# Single substitutions in a nanobody against tubulin-specific chaperone A

The target was tubulin-specific chaperone A from Eurotiomycetidae: MAPRSQLEIATSAVQRLVKEEASYRREAEQQKERIKKLEAQDASTDENRDYMLKQERLALEETERIFPSLKQKIEESIAKLNGLLVEEGKKGAESNVEHINAAKEAIANARVAEREIA

The starting nanobody was: EVQVVESGGGLVQPGGSLRLSCAASGFDFESVLVTIGWYRQAPGNQHERVAIIDFRDETKYPDSVKGRFTISRDNAKNTGYLQMNSLKSEDTAVYYCATTRYVFGGGFVTYWGQGTQVTVSS

Predicted complex (target, then binder):
């Protein structure tokens, strides 16, 4: 197999960051759901409830601290991929249309992921 | 595989001291949110939490041991400690370490050791 191009490598890097964002977003949603369930419980019927509520809130705080760094990484990865996409476009008839289309799709997905962090 | 092993139990006279250790393997205290708790159970009794230290190093103790027991941890060694001073005969029990870690995708999971016997008798 021929070595992967820099365009392909950068496309994969963007795709991995998008998957990472989705994973942290899902984790935060699950943490919020567990917090809601604990908040609805009567503290007098579960002596451990207040302790667990504190722990889940701290865990959510740690999860949410990831998003600013992740947003910066996504922005940087999009910029790099755009540069490589421009270079590929300069090849005219020699350009790889499949790789260009994959890169464009990856950028579109990454911009959605970036906006979800807002 | 996650394992939790207690050590440091034994026979001690009233007024004496013991230091229990709780060694964890299979995860790294520095890479995850970890809470360590010490529990004890004497024959015929329900278990009792005697100390807890959360991942921000906040501690809690019941009145029965407050001022006598101190929980601590060394994250670099994956180890928690329970310093027990001014021991009394009513402190006689099997002591269990529980480590609770956050598992990404699974929430908090607690792992228990097998226990270590502490006997306070003259």
């Amino acid at each position: 197999m021929a070595p992967r191009s820099q365009l392909e490598i950068a496309t994969s890097a963007v795709q991995r960051l998008v998957k990472e964002e989705a994973s942290y977003r899902r984790e935060a949603e699950q943490q919020k759901e567990r917090i809601k369930k604990l908040e609805a419980q009567d503290a007098s019927t579960d002596e451990n409830r207040d302790y667990m509520l504190k722990q889940e809130r701290l865990a959510l705080e740690e999860t949410e601290r990831i998003f600013p760094s992740l947003k910066q990484k996504i922005e940087e990865s999009i910029a790099k991929l755009n540069g490589l996409l421009v270079e590929e476009g300069k090849k005219g008839a020699e350009s790889n249309v499949e790789h260009i289309n994959a890169a464009k799709e990856a950028i579109a997905n990454a911009r959605v992921a970036e906006r979800e962090i807002a | 595989e996650v394992q939790v092993v207690e050590s440091g139990g034994g026979l001690v006279q009233p007024g004496g001291s013991l230091r229990l250790s709780c060694a964890a393997s299979g995860f790294d205290f520095e890479s995850v949110l970890v809470t360590i708790g010490w529990y004890r159970q004497a024959p015929g009794n329900q278990h009792e939490r005697v100390a807890i230290i959360d991942f921000r190093d906040e501690t809690k103790y019941p009145d029965s041991v407050k001022g006598r027991f101190t929980i601590s941890r060394d994250n670099a060694k994956n180890t928690g400690y329970l310093q027990m001073n001014s021991l009394k005969s009513e402190d006689t029990a099997v002591y269990y370490c529980a480590t609770t870690r956050y598992v990404f995708g699974g929430g908090f999971v607690t792992y228990w050791g097998q226990g270590t016997q502490v006997t306070v008798s003259s």

The site was helical, with target residues Ser23 to Arg34 forming one stretch and Asn48 to Arg65 another. Residues are numbered sequentially along each chain, not by an antibody scheme. All structures and outcomes here were computed, and none was checked by experiment.

## 1. Val103 to Phe

Val103, in the nanobody's CDR3 loop, only grazed target Glu27. Predicted affinity decreased with Phe, and the mutant could not be placed reliably on the target. The ring may have been too bulky for this part of the loop.

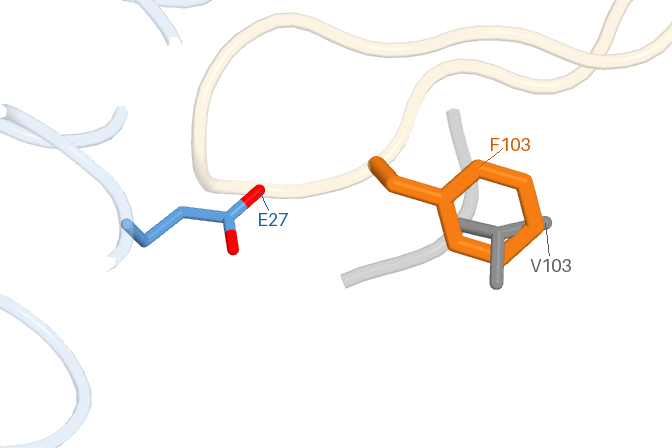
Val103 to Phe laid onto the earlier pose, with the old side chain gray, the new one orange and target Glu27 blue. Dashes in these pictures mark polar contacts in a single prediction; the text follows the consensus of the predictions, so the two can differ.

## 2. Gly106 to Arg

Gly106 in CDR3 had no lasting contact with the target. The calculation favored Arg, and this mutant became the running best. Arg found no steady partner either, so contacts do not explain the gain. Replacing a flexible glycine may have steadied the loop.

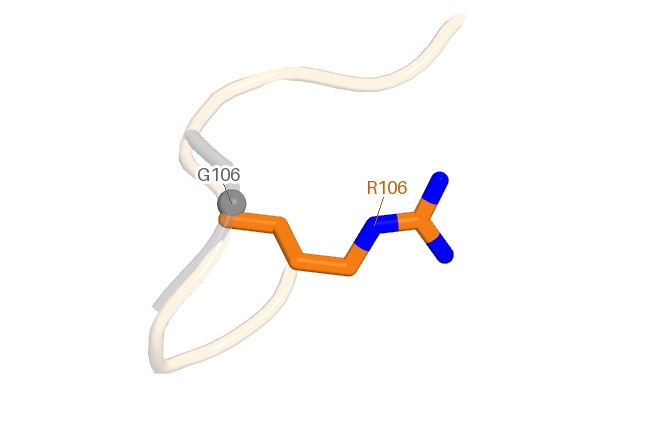
Gly106 to Arg, with no target residue near enough to draw.

## 3. Phe104 to Leu

The ring of CDR3 Phe104 lay against target Ser23, Tyr24 and Glu27. With Leu, predicted affinity was much lower, and no dependable pose emerged. Leu is also hydrophobic, which suggests that the ring's size and flat shape mattered.

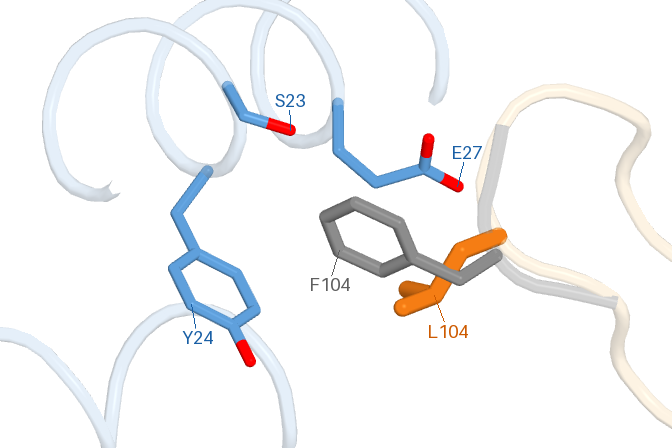
Phe104 to Leu, beside target Ser23, Tyr24 and Glu27.

## 4. Tyr102 to Ile

Tyr102 in CDR3 hydrogen-bonded to target Glu27, Gln31 and Arg34 while resting against Glu27, Gln31 and Ala59. Ile was strongly disfavored by the calculation, which left the binding mode uncertain. Having neither ring nor hydroxyl, Ile probably could not satisfy this polar cluster.

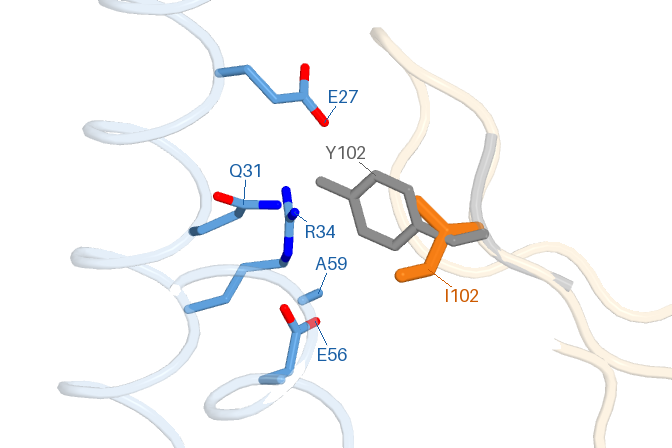
Tyr102 to Ile laid onto the earlier pose, with target Glu27, Gln31, Arg34, Glu56 and Ala59.

## 5. Asp54 to Asn

In the running best, CDR2 Asp54 sat against target Tyr51. The Asn mutant was less likely to bind, by the model, and lacked a convincing pose. Asn keeps the shape but drops the charge, so it may have lost an attraction to target Lys54, Asp54's salt-bridge partner in the starting design.

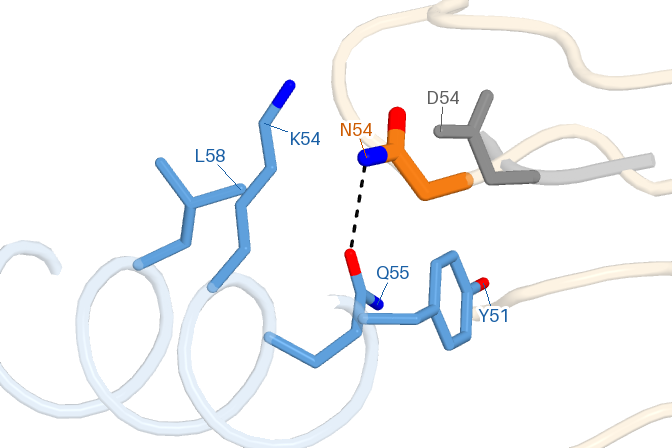
Asp54 to Asn, with target Tyr51, Lys54, Gln55 and Leu58.

## 6. Glu58 to Lys

Glu58 in CDR2 formed a salt bridge with target Lys54. Reversing its charge sharply decreased predicted affinity, and the model settled on no trustworthy complex. The likely cause was repulsion between two lysines where opposite charges had paired.

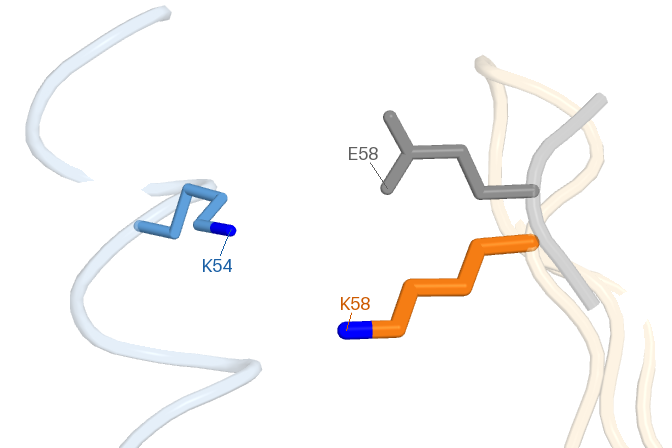
Glu58 to Lys, next to target Lys54.

## 7. Phe104 to Tyr

This substitution added a hydroxyl to the CDR3 ring that met target Ser23, Tyr24 and Glu27. Predicted affinity was far lower, with the nanobody's placement unresolved. Aromatic character alone was apparently not enough, and the hydroxyl may have lacked room or a hydrogen-bond partner.

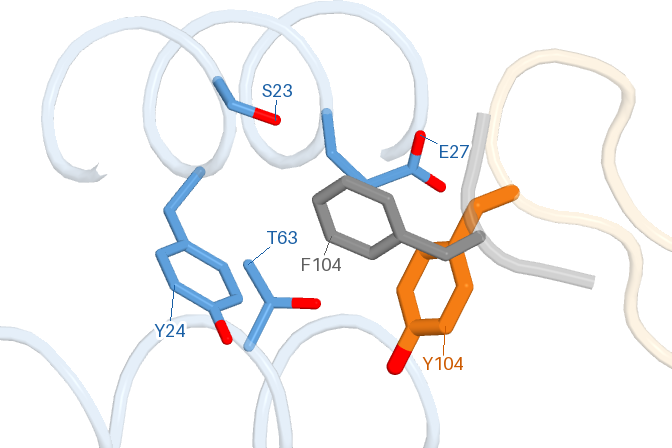
Phe104 to Tyr, with target Ser23, Tyr24, Glu27 and Thr63.

## 8. Thr35 to Ile

Thr35 in CDR1 touched target Tyr51 and hydrogen-bonded to target Gln55. Ile increased predicted affinity and joined Arg106 in the running best.

Ile lay against both target residues without the hydrogen bond. Nanobody Asp54 now touched and hydrogen-bonded to target Gln55, and nanobody Leu33 reached target Glu62. Meanwhile, nanobody Arg49 lost its hydrogen bond to target Asn48, and nanobody Phe104 left target Ser23. A larger nonpolar side chain plausibly filled the space better while Asp54 took over the polar role.

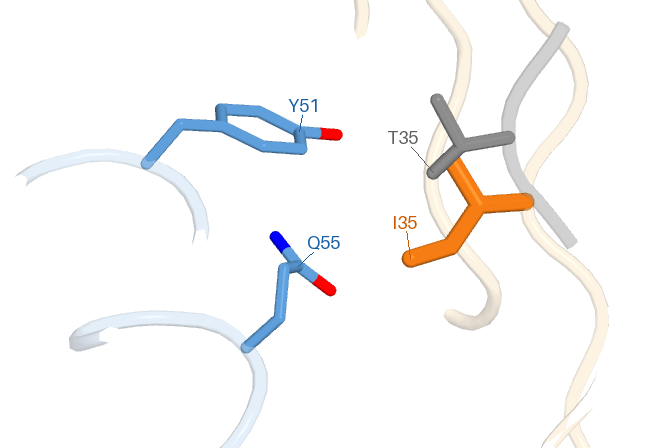
Thr35 to Ile, with target Tyr51 and Gln55.

## 9. Lys60 to His

Lys60 in CDR2 leaned on target Tyr51. His was disfavored by the calculation. It gave up that contact and merely brushed target Lys54, perhaps because its shorter, stiffer side chain could not match lysine's reach.

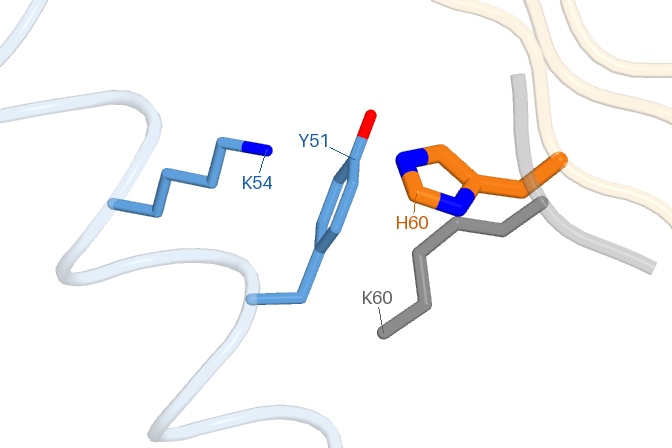
Lys60 to His, near target Tyr51 and Lys54.

## 10. Thr100 to Leu

Thr100 in CDR3 made no consistent contact with the target. Predicted affinity was higher with Leu, which was carried forward in the running best. Leu reached target Met52, and this pairing of nonpolar side chains probably supplied the gain. Elsewhere in the loop, the Gly105 backbone gained a hydrogen bond to target Gln30, while Phe108 lost touch with target Glu56.

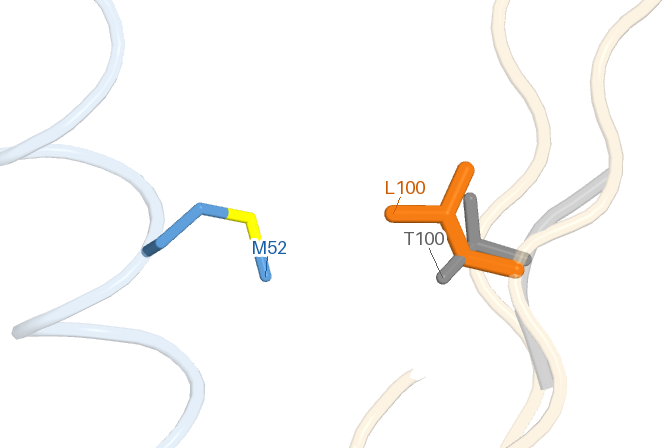
Thr100 to Leu, beside target Met52.

## 11. Phe55 to Tyr

Phe55 in CDR2 rested on target Leu58 and Glu62. By the model, the Tyr mutant was much less likely to bind. It kept the Glu62 contact but lost Leu58, and nanobody Phe108 parted from target Ala59. Accommodating the polar hydroxyl may have pulled the ring off its hydrophobic partner.

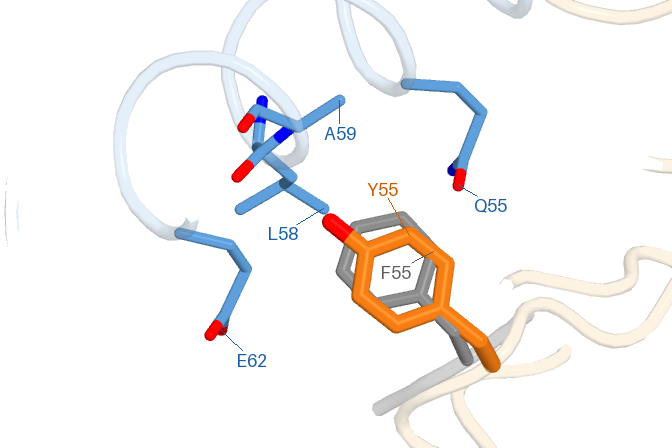
Phe55 to Tyr, with target Gln55, Leu58, Ala59 and Glu62.

## 12. Gly107 to Gln

Gly107 in CDR3 made only glancing contact with target Arg34 and Glu56. Predicted affinity decreased steeply with Gln, and no reliable arrangement was found. The position may lack room for a side chain, or need backbone angles that only glycine readily adopts.

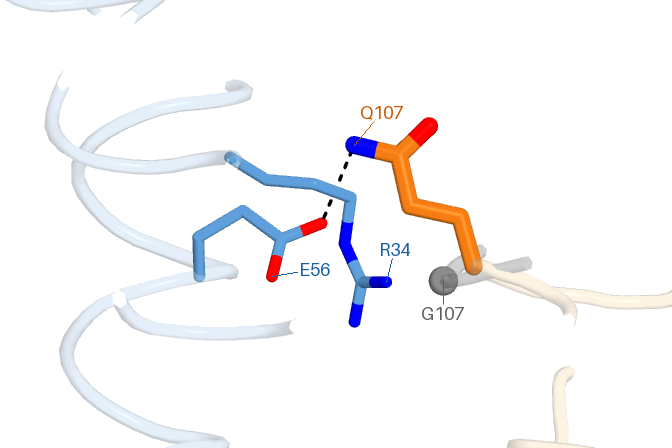
Gly107 to Gln, near target Arg34 and Glu56.

## 13. Arg106 to Glu

Arg106 in CDR3 now just skimmed target Arg34. Glu left predicted affinity essentially unchanged, so the running best kept Arg. The new side chain had the same faint contact and formed no salt bridge. Since opposite charges fared alike, the earlier gain here probably came from replacing glycine.

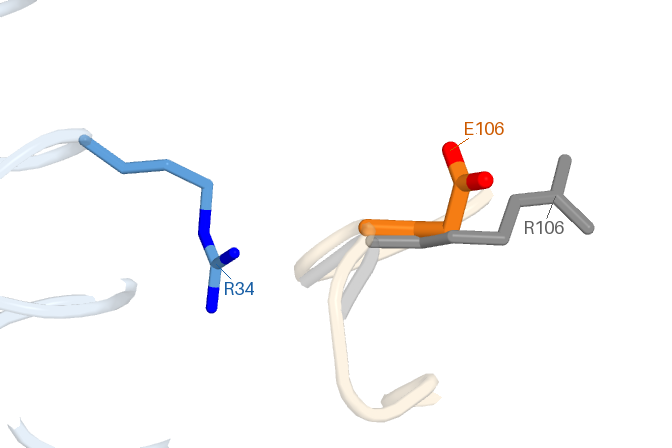
Arg106 to Glu, near target Arg34.

## 14. Phe104 to Asp

In the running best, CDR3 Phe104 pressed against target Tyr24 and Glu27. The calculation heavily disfavored Asp. It held no stable contact, the nanobody shifted, and the backbone hydrogen bond from its Gly105 to target Gln30 disappeared. Losing the ring's packing was the likely cause, perhaps compounded by repulsion from target Glu27.

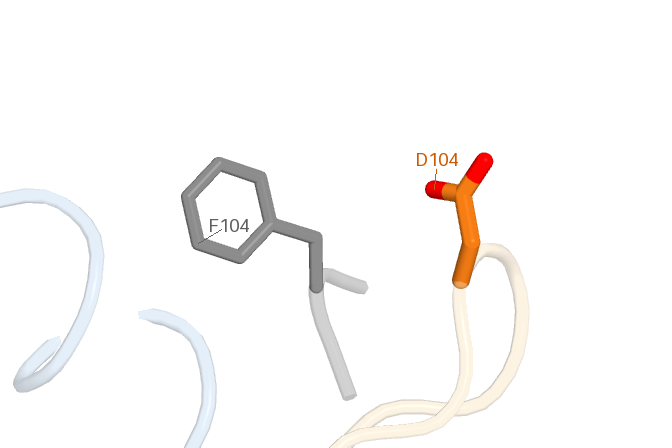
Phe104 to Asp, with the old binder laid onto the new pose and no target residue close enough to draw.

## 15. Val103 to Tyr

This mutant placed Tyr where CDR3 Val103 lightly touched target Glu27. Predicted affinity was much lower, and the complex was poorly defined. As with Phe, a large ring may have disturbed the loop, which would explain why a residue with so little contact still mattered.

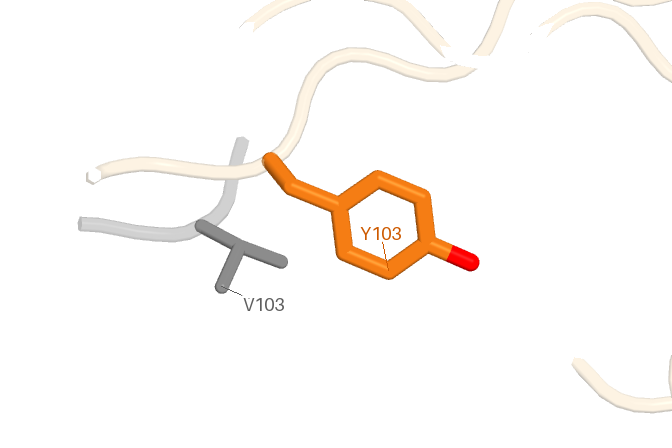
Val103 to Tyr, with no target residue within drawing distance.

## 16. Tyr102 to Leu

CDR3 Tyr102 still hydrogen-bonded to target Glu27, Gln31 and Arg34 and touched target Ala59. Leu made binding far less likely, by the model, and yielded no credible pose. Together with the Ile result, this suggests that hydrophobic bulk could not replace tyrosine, although neither mutant separated the ring's role from the hydroxyl's.

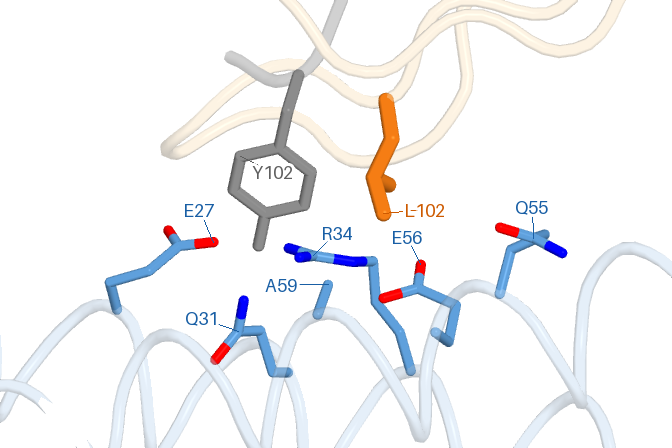
Tyr102 to Leu, with target Glu27, Gln31, Arg34, Gln55, Glu56 and Ala59.

## The overall best and what the target wants

The overall best combined Gly106 to Arg, Thr35 to Ile and Thr100 to Leu. Its predicted affinity was far higher than that of the starting design, and its interface was modelled with moderate confidence.

Its sequence was: EVQVVESGGGLVQPGGSLRLSCAASGFDFESVLVIIGWYRQAPGNQHERVAIIDFRDETKYPDSVKGRFTISRDNAKNTGYLQMNSLKSEDTAVYYCATLRYVFGRGFVTYWGQGTQVTVSS

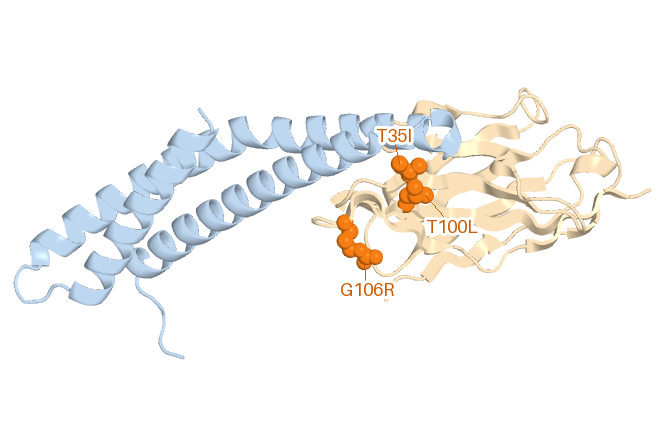
The final complex, with the target pale blue, the nanobody pale orange and the side chains that differ from the start as orange spheres.

In CDR3, the predictions favored Tyr102 for hydrogen bonds with target Glu27, Gln31 and Arg34, and Phe104 for packing against target Tyr24 and Glu27. Nonpolar Leu100 suited target Met52. Nanobody Phe108 also covered that methionine, and the Gly105 backbone bonded to target Glu27 and Gln30, but neither position was varied.

In the other loops, the calculation preferred nonpolar Ile35 against target Gln55, Phe55 against target Leu58, and the long Lys60 side chain against target Tyr51. It also favored acidic Asp54 and Glu58 on the nanobody, which ended up paired with target Gln55 and Lys54, respectively.

The predictions argued against adding a hydroxyl to nanobody Phe55 or Phe104, removing the ring of Tyr102 or Phe104, neutralizing Asp54 or reversing the charge of Glu58. Even CDR3 positions with little contact had preferences: Val over an aromatic ring at 103, Gly over Gln at 107, and a side chain of either charge over Gly at 106.